User: The target is a CHAP domain-containing protein from a Flavobacteriales bacterium.

Target sequence: MAWSATDAVKHAEDNAFATSQKKCAGYVKKALVAGGLAAIDCVHARSCGGGLEAQGFTMVMDQNTDTGTYEKGDVVVIESFADPDGEGKLKGSASGHMAIWNGSIWISDFKQSKDVYPGAGYRMAKPAYKVYRNSGK

Starting nanobody sequence: QVQLAETGGGLVQPGGARTLSCAASESTLTLIFMGWYRQAPGKPRELVAEITADGDLYYGDSLKGRFTISRDNAANTVNLQMNNLAPEDTALYYCNAGYSLGSRSVEYWGQGTQVTVSS

This is the structural model for those sequences.
């Protein structure tokens, strides 16, 4: 079926309040299925780029080329990173992160209010990321 | 450059057990995770188990309860205990590790060790 960024984003918005499961990347993956795509086979968010590409996404920006201007349905994939402060006060993430752009904010298991980075550890470490887009083919 | 050395593969009878071990060479990079993937002929590579530097554990969907991963932090080594092995567990088992390099993560893979469960 054809890709619907609108349906994917609606699913993400409706489910942002759900409790996270052991498949923490699953929020965005379920939103993509609601948008008409096949399920992506990846356990960690850091590993989902290939599955996105198989479903018609292409990388359009990375952390070095990001203009801050996104299209509804864009998906960001953030790499894993170690605890940035060395003392464990700010936690890293082995799984990395995924979120979908609703036109105004990034949505994962919660609505992100600042930027692509979902928390203080991310903002300190600034791990690399890629923004993927599916043009509705 | 990190090198990963797998040991413990071989032939095992159905219902048997085996421990795989993976040792990582010394590195100035900060470890993020270590774990195991496997690949049977004609099938995609799949996650078996992973342990993070913080001690969090991840297992493949069909392996819960039979396989246990542990890490010896001092030796930079992970072990995979496999119990109640069946012919469908026959595969090439790869050690995998991710390290932090600036704002990037870098992943390394071992050459793989074969586990064959006879029928």
């Amino acid at each position: 079926m054809a890709w619907s960024a609108t349906d994917a984003v609606k699913h993400a918005e409706d489910n942002a309040f759900a409790t996270s499961q052991k498949k923490c990347a699953g929020y965005v993956k379920k939103a993509l299925v609601a948008g008409g795509l096949a399920a992506i086979d990846c356990v960690h968010a850091r590993s989902c780029g290939g599955g996105l590409e198989a479903q018609g996404f292409t990388m359009v920006m990375d952390q070095n080329t990001d203009t801050g201007t996104y299209e509804k349905g864009d998906v960001v994939v953030i790499e894993s990173f170690a605890d940035p402060d060395g003392e464990g006060k700010l936690k890293g993430s082995a799984s990395g992160h995924m979120a979908i752009w609703n036109g105004s904010i990034w949505i994962s298991d919660f609505k992100q209010s600042k930027d692509v980075y979902p928390g203080a550890g991310y903002r300190m470490a600034k791990p690399a990321y890629k923004v993927y887009r599916n043009s509705g083919k | 450059q990190v090198q990963l050395a797998e040991t413990g593969g071989g032939l095992v009878q159905p219902g048997g057990a085996r421990t795989l071990s993976c040792a990582a060479s010394e590195s100035t990079l900060t470890l993020i995770f270590m774990g195991w993937y496997r690949q049977a002929p004609g099938k995609p590579r799949e996650l078996v188990a992973e342990i993070t530097a913080d001690g969090d554990l991840y297992y493949g969907d069909s392996l819960k309860g039979r396989f246990t991963i542990s890490r010896d932090n001092a030796a930079n080594t992970v072990n995979l205990q496999m119990n109640n092995l069946a012919p469908e567990d026959t595969a090439l088992y790869y050690c995998n590790a991710g390290y932090s390099l600036g704002s990037r993560s870098v992943e390394y893979w071992g050459q793989g060790t074969q586990v064959t469960v006879s029928s």

Every structure and outcome here comes from a computational prediction, with nothing measured in a lab.

The first round is D54W, in the binder's CDR2. What happens?

Reply: Computed binding goes up. The binder's D54 sits close to target D83, putting two negative charges together. W54 instead hydrogen-bonds to D83 and lies against target loop residues A82, D83, G92, S93 and A94. The gain probably reflects both relief from repulsion and a broad ring covering mostly small residues. This becomes the working design.

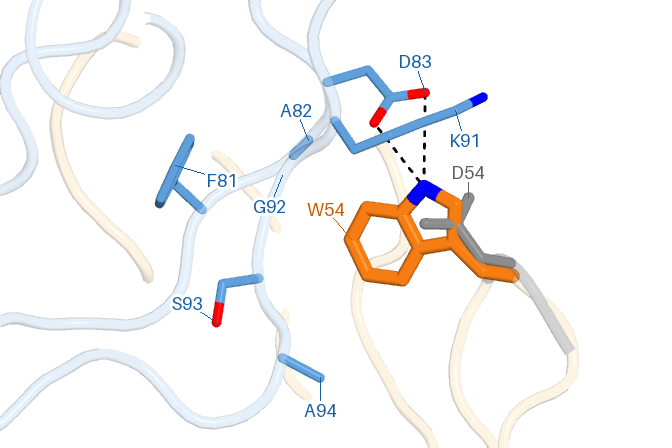
D54W near target D83 and G92 to A94, with the old side chain gray, the new one orange and target residues blue. Dashes in these pictures mark polar contacts in a single prediction; only those that persist from model to model count as bonds in the text.

User: What about F33Y in CDR1 together with Y58W in CDR2?

Reply: The pair is expected to enhance affinity. Y33 keeps the phenylalanine's contacts with target R46 and A94 and adds a hydrogen bond to R46, while W58 extends the contact with target H44 to V43. Elsewhere, binder S103 gains contact with target P127, binder E50 stops resting against H44, and binder W54 loses its A82 contact and D83 hydrogen bond. Either substitution could be responsible for the gain, and both are carried forward.

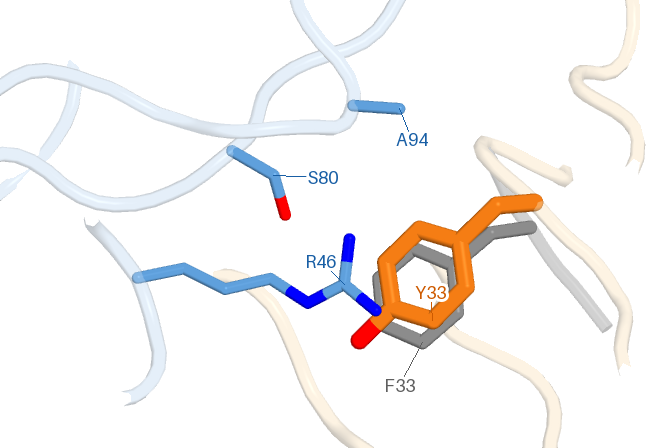
F33Y with target R46, S80 and A94.

User: How do T30I and Y33E, both in CDR1, fare?

Reply: Computed binding goes down sharply. In the working design, T30 touches target A82 and Y33 engages target R46 and A94. The variant cannot be placed reliably, so its contacts are unknown. Glutamate might seem a natural partner for arginine, but it gives up the ring's flat surface. That is a possible cause, though T30I may contribute. Neither is kept.

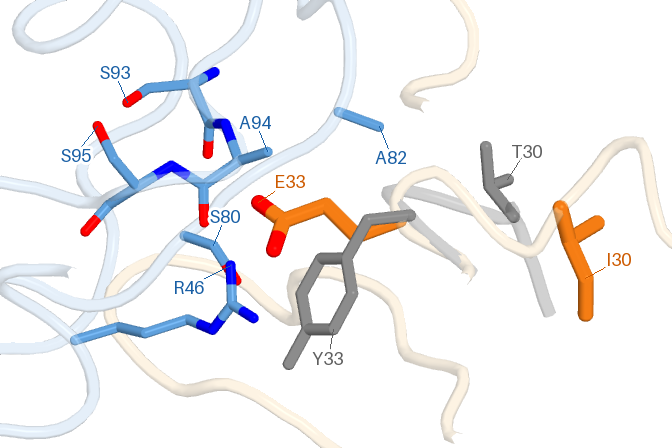
T30I and Y33E overlaid on the earlier pose, near target R46, A82 and A94.

User: And E50Q in CDR2 with E107D in CDR3?

Reply: This round is computed to be strongly unfavorable, so the working design stands. Binder E50 hydrogen-bonds to target H44 and forms a salt bridge with target R46, which binder E107 only grazes. No dependable arrangement emerges for the variant. Glutamine can still hydrogen-bond but has no charge, making the salt bridge the likelier loss, although the shorter acid at 107 cannot be cleared.

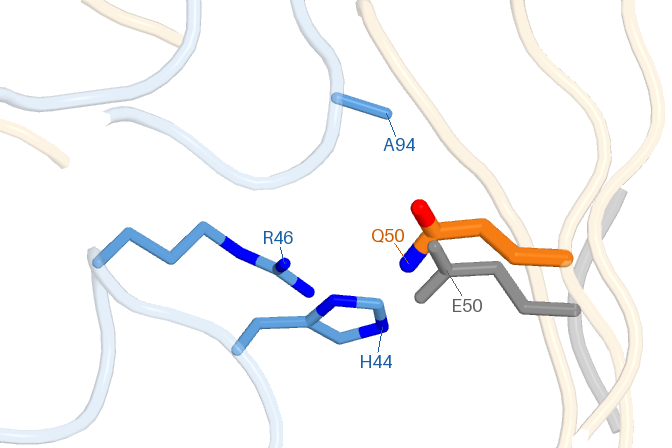
E50Q beside target H44, R46 and A94.

User: What does R104H do in CDR3?

Reply: It raises computed binding and joins the working design. R104 lies against target E79 and forms a salt bridge with it, whereas H104 hydrogen-bonds to E79 and rests on target A128. The compact ring may fit between these loop residues well enough to outweigh the lost charge pair.

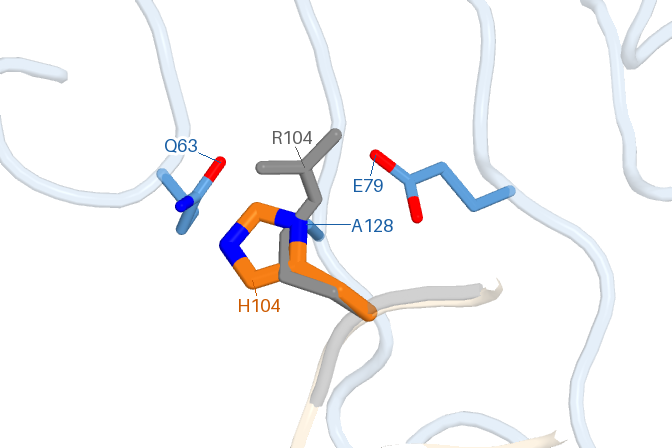
R104H among target Q63, E79 and A128.

User: Staying in CDR3, what about S100W?

Reply: Affinity is expected to fall steeply. The binder's S100 only brushes target A82, and with tryptophan there the complex has no well-defined geometry. A light contact need not mean spare room, and the large ring may crowd the target loop or disturb CDR3. Serine stays.

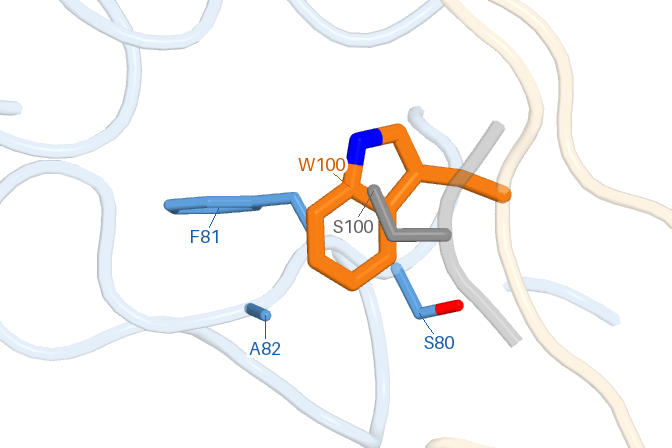
S100W next to target S80, F81 and A82.

User: Suppose E50Y in CDR2 is combined with S105Y in CDR3?

Reply: Computed binding drops a long way, and both are set aside. Binder E50 pairs with target H44 and R46, while binder S105 hydrogen-bonds to target E79 and S80. The variant's placement is too uncertain to read new contacts. Losing the acid, crowding a small polar site, or both could explain the result.

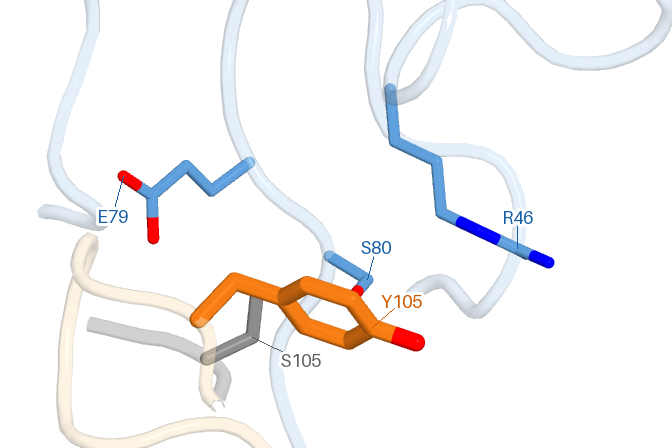
S105Y overlaid on the earlier pose, with target R46, E79 and S80.

User: What comes of Y33T with W58F?

Reply: Together they are expected to reduce affinity greatly. Threonine removes the ring that meets target R46 and A94, and phenylalanine shrinks the one spanning target V43 and H44. Reduced coverage is a plausible cause, but there is no trustworthy structure to confirm it or divide the blame. Y33 and W58 remain.

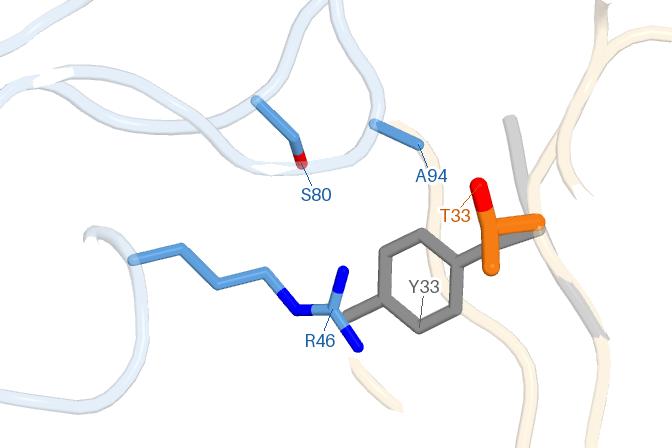
Y33T laid onto the earlier pose, near target R46, S80 and A94.

User: How about the CDR1 neighbors I32T and Y33L?

Reply: The combination is computed to be highly unfavorable and is dropped. Binder I32 sits against target S80, F81, A82 and A94, next to where Y33 holds target R46. Threonine is smaller and more polar, and leucine lacks both ring and hydroxyl. Either could loosen this patch, though the prediction settles on no clear binding mode.

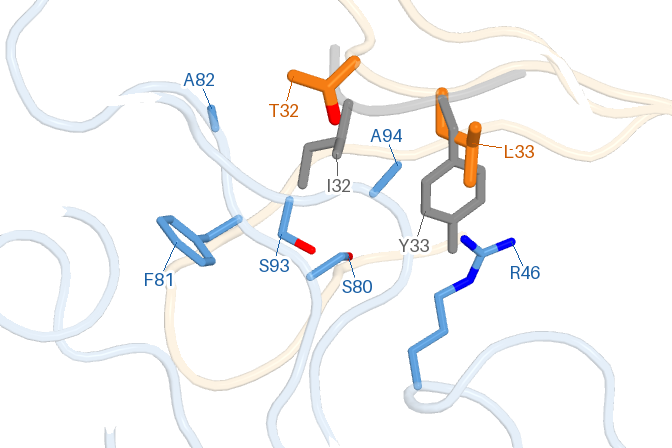
I32T and Y33L overlaid on the earlier pose, with target R46, S80 to A82 and A94.

User: What follows from T52S in CDR2 plus S100F in CDR3?

Reply: A large fall in computed binding follows. F100 gains contact with target F81 and A82, but S52, lacking threonine's methyl group, now scarcely reaches target A94. Binder W58 also loses target V43, and binder H104 loses its hydrogen bond to target E79, although binder E50 settles against target H44. The new ring may shift the binder at the expense of other contacts, but its effect cannot be separated from T52S. Neither is retained.

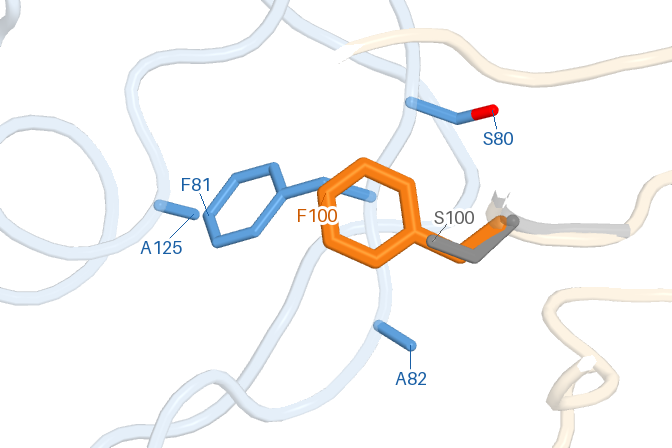
S100F with target S80, F81, A82 and A125.

User: And L31I with I32L, in CDR1?

Reply: These are computed to be favorable, and both enter the working design. Binder position 31 has no consistent target contact before or after. L32 keeps the isoleucine's contacts with target S80, F81 and A82 and loses the one with A94. The contacts do not explain the improvement.

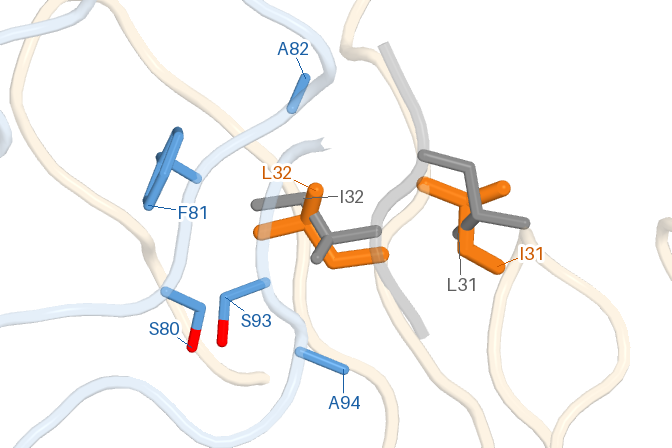
L31I and I32L near target S80, F81, A82 and A94.

User: What does Y33L do by itself?

Reply: It sends computed binding far down, so Y33 stays. The tyrosine lies against target R46 and A94 and hydrogen-bonds to R46, while the leucine variant finds no reliable placement. Since the starting phenylalanine also supports an interface, the likely lesson is that this site needs an aromatic ring, and hydrophobicity alone is insufficient.

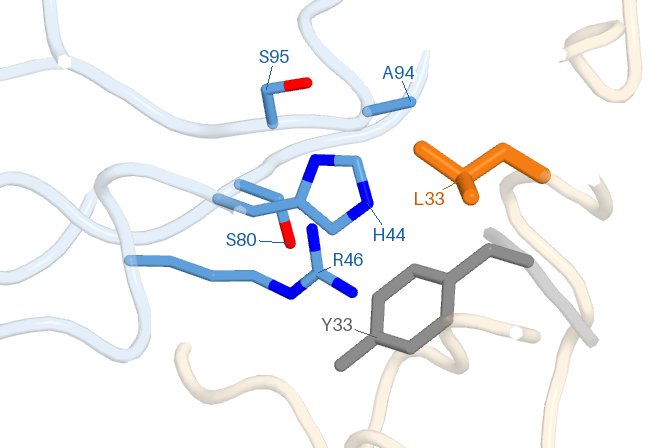
Y33L among target H44, R46, S80 and A94.

User: What if Y33Q and W54Q come together?

Reply: A severe reduction in affinity is expected. In the working design, W54 covers target A82, D83 and K91 through A94 and hydrogen-bonds to D83, while Y33 engages target R46 and A94. Flexible glutamines offer hydrogen bonds but probably cannot replace those broad surfaces. Their own contacts are unresolved, and the pair is discarded.

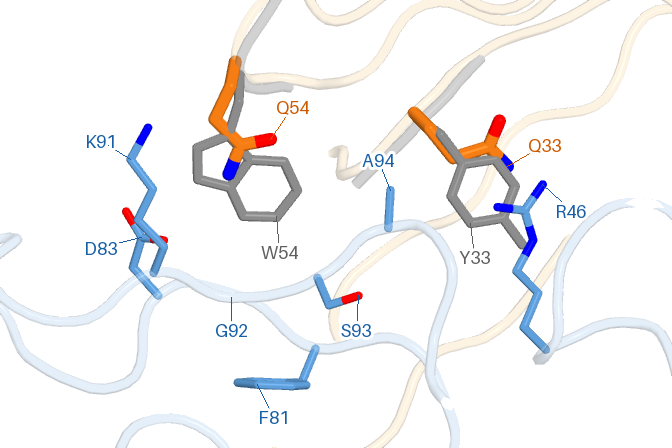
Y33Q and W54Q laid onto the earlier pose, with target R46, D83 and K91 to A94.

User: How does a round with S100Y and H104F, both in CDR3, turn out?

Reply: Computed binding goes down. Y100 rests on target F81 and A82, where serine hardly makes contact. F104, however, only skims target E79 and A128, and its ring cannot form histidine's hydrogen bond to E79. That loss may matter, as may the bulk at binder position 100. The working design is unchanged.

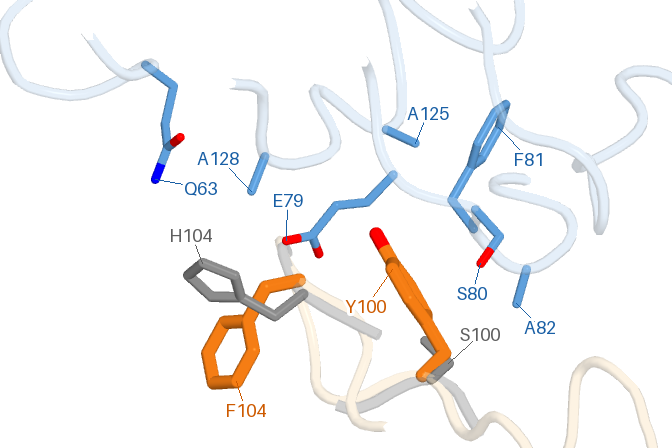
S100Y and H104F beside target E79, F81, A82 and A128.

User: What about Y33D with T52W?

Reply: They are computed to be very unfavorable, and neither is adopted. Binder Y33 and T52 both touch target A94, with Y33 also bonding to target R46. Aspartate removes a ring, while tryptophan adds bulk where there may be little room. Without a credible pose, both explanations remain tentative.

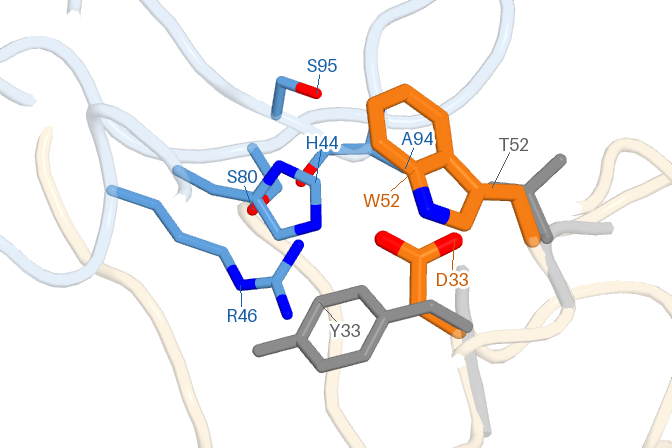
Y33D and T52W overlaid on the earlier pose, near target H44, R46 and A94.

User: What is the effect of S103R and S105G in CDR3?

Reply: Computed binding is essentially unchanged. R103 keeps the serine's backbone hydrogen bond with target A128, adds contact with target Q63, K126 and P127, and hydrogen-bonds to target Y117 and the K126 backbone. G105 retains the backbone bond to target E79 but loses the side-chain one. Binder E50 gains packing against target H44, and binder W54 loses target A82. Gains and losses may cancel, or the added contacts may be worth little. The working design keeps both serines.

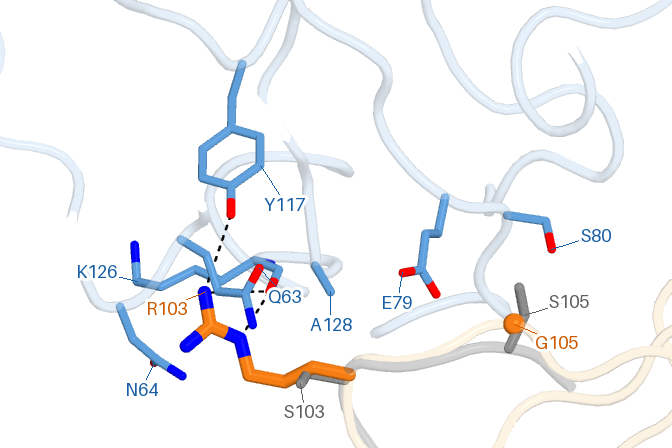
S103R and S105G with target Q63, E79, Y117, K126 and A128.

User: And Y33D alone?

Reply: It is expected to reduce affinity drastically, and tyrosine is retained. The ring's contacts with target R46 and A94 give way to a complex that cannot be modelled with confidence. A negative charge near the arginine apparently cannot stand in for an aromatic side chain, perhaps because aspartate is short and costly to bury.

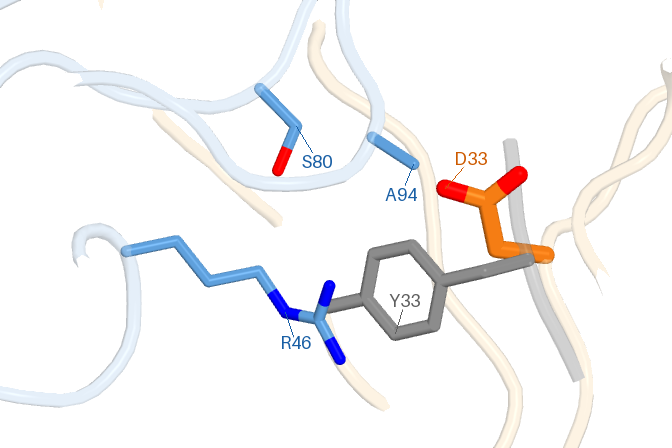
Y33D laid onto the earlier pose, beside target R46, S80 and A94.

User: Which design is best overall, and what does this target want from a binder?

Reply: The best carries L31I, I32L, F33Y, D54W, Y58W and R104H. Its computed binding is far above that of the start, and its interface is predicted with confidence.

Final sequence: QVQLAETGGGLVQPGGARTLSCAASESTLTILYMGWYRQAPGKPRELVAEITAWGDLWYGDSLKGRFTISRDNAANTVNLQMNNLAPEDTALYYCNAGYSLGSHSVEYWGQGTQVTVSS

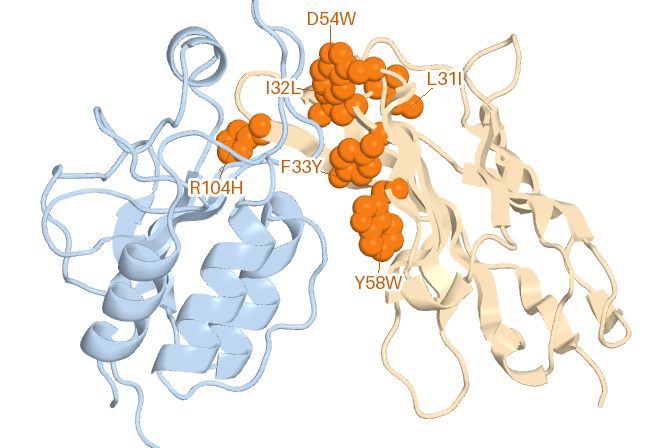
The whole final complex, with the target pale blue, the binder pale orange and side chains that differ from the start as orange spheres.

The predictions favor aromatic surfaces supported by specific polar contacts. Around target V43, H44 and R46, that means binder Y33, an acidic E50 and W58, with framework L47 also touching V43. The evidence is clearest for the ring at 33, since 50 and 58 change only alongside other positions.

Along target S80 to D83 and K91 to A94, they favor a hydrophobic binder residue such as L32, a compact T52 and a broad W54. Near target E79 and A128, they prefer histidine to arginine at binder position 104, flanked by backbone hydrogen bonds from 103 and 105.

They disfavor an acid at binder position 54 facing target D83, a nonaromatic residue at 33 and a large ring at 100. On the weaker evidence of paired substitutions, they also argue against removing the charge at 50 or resizing 52.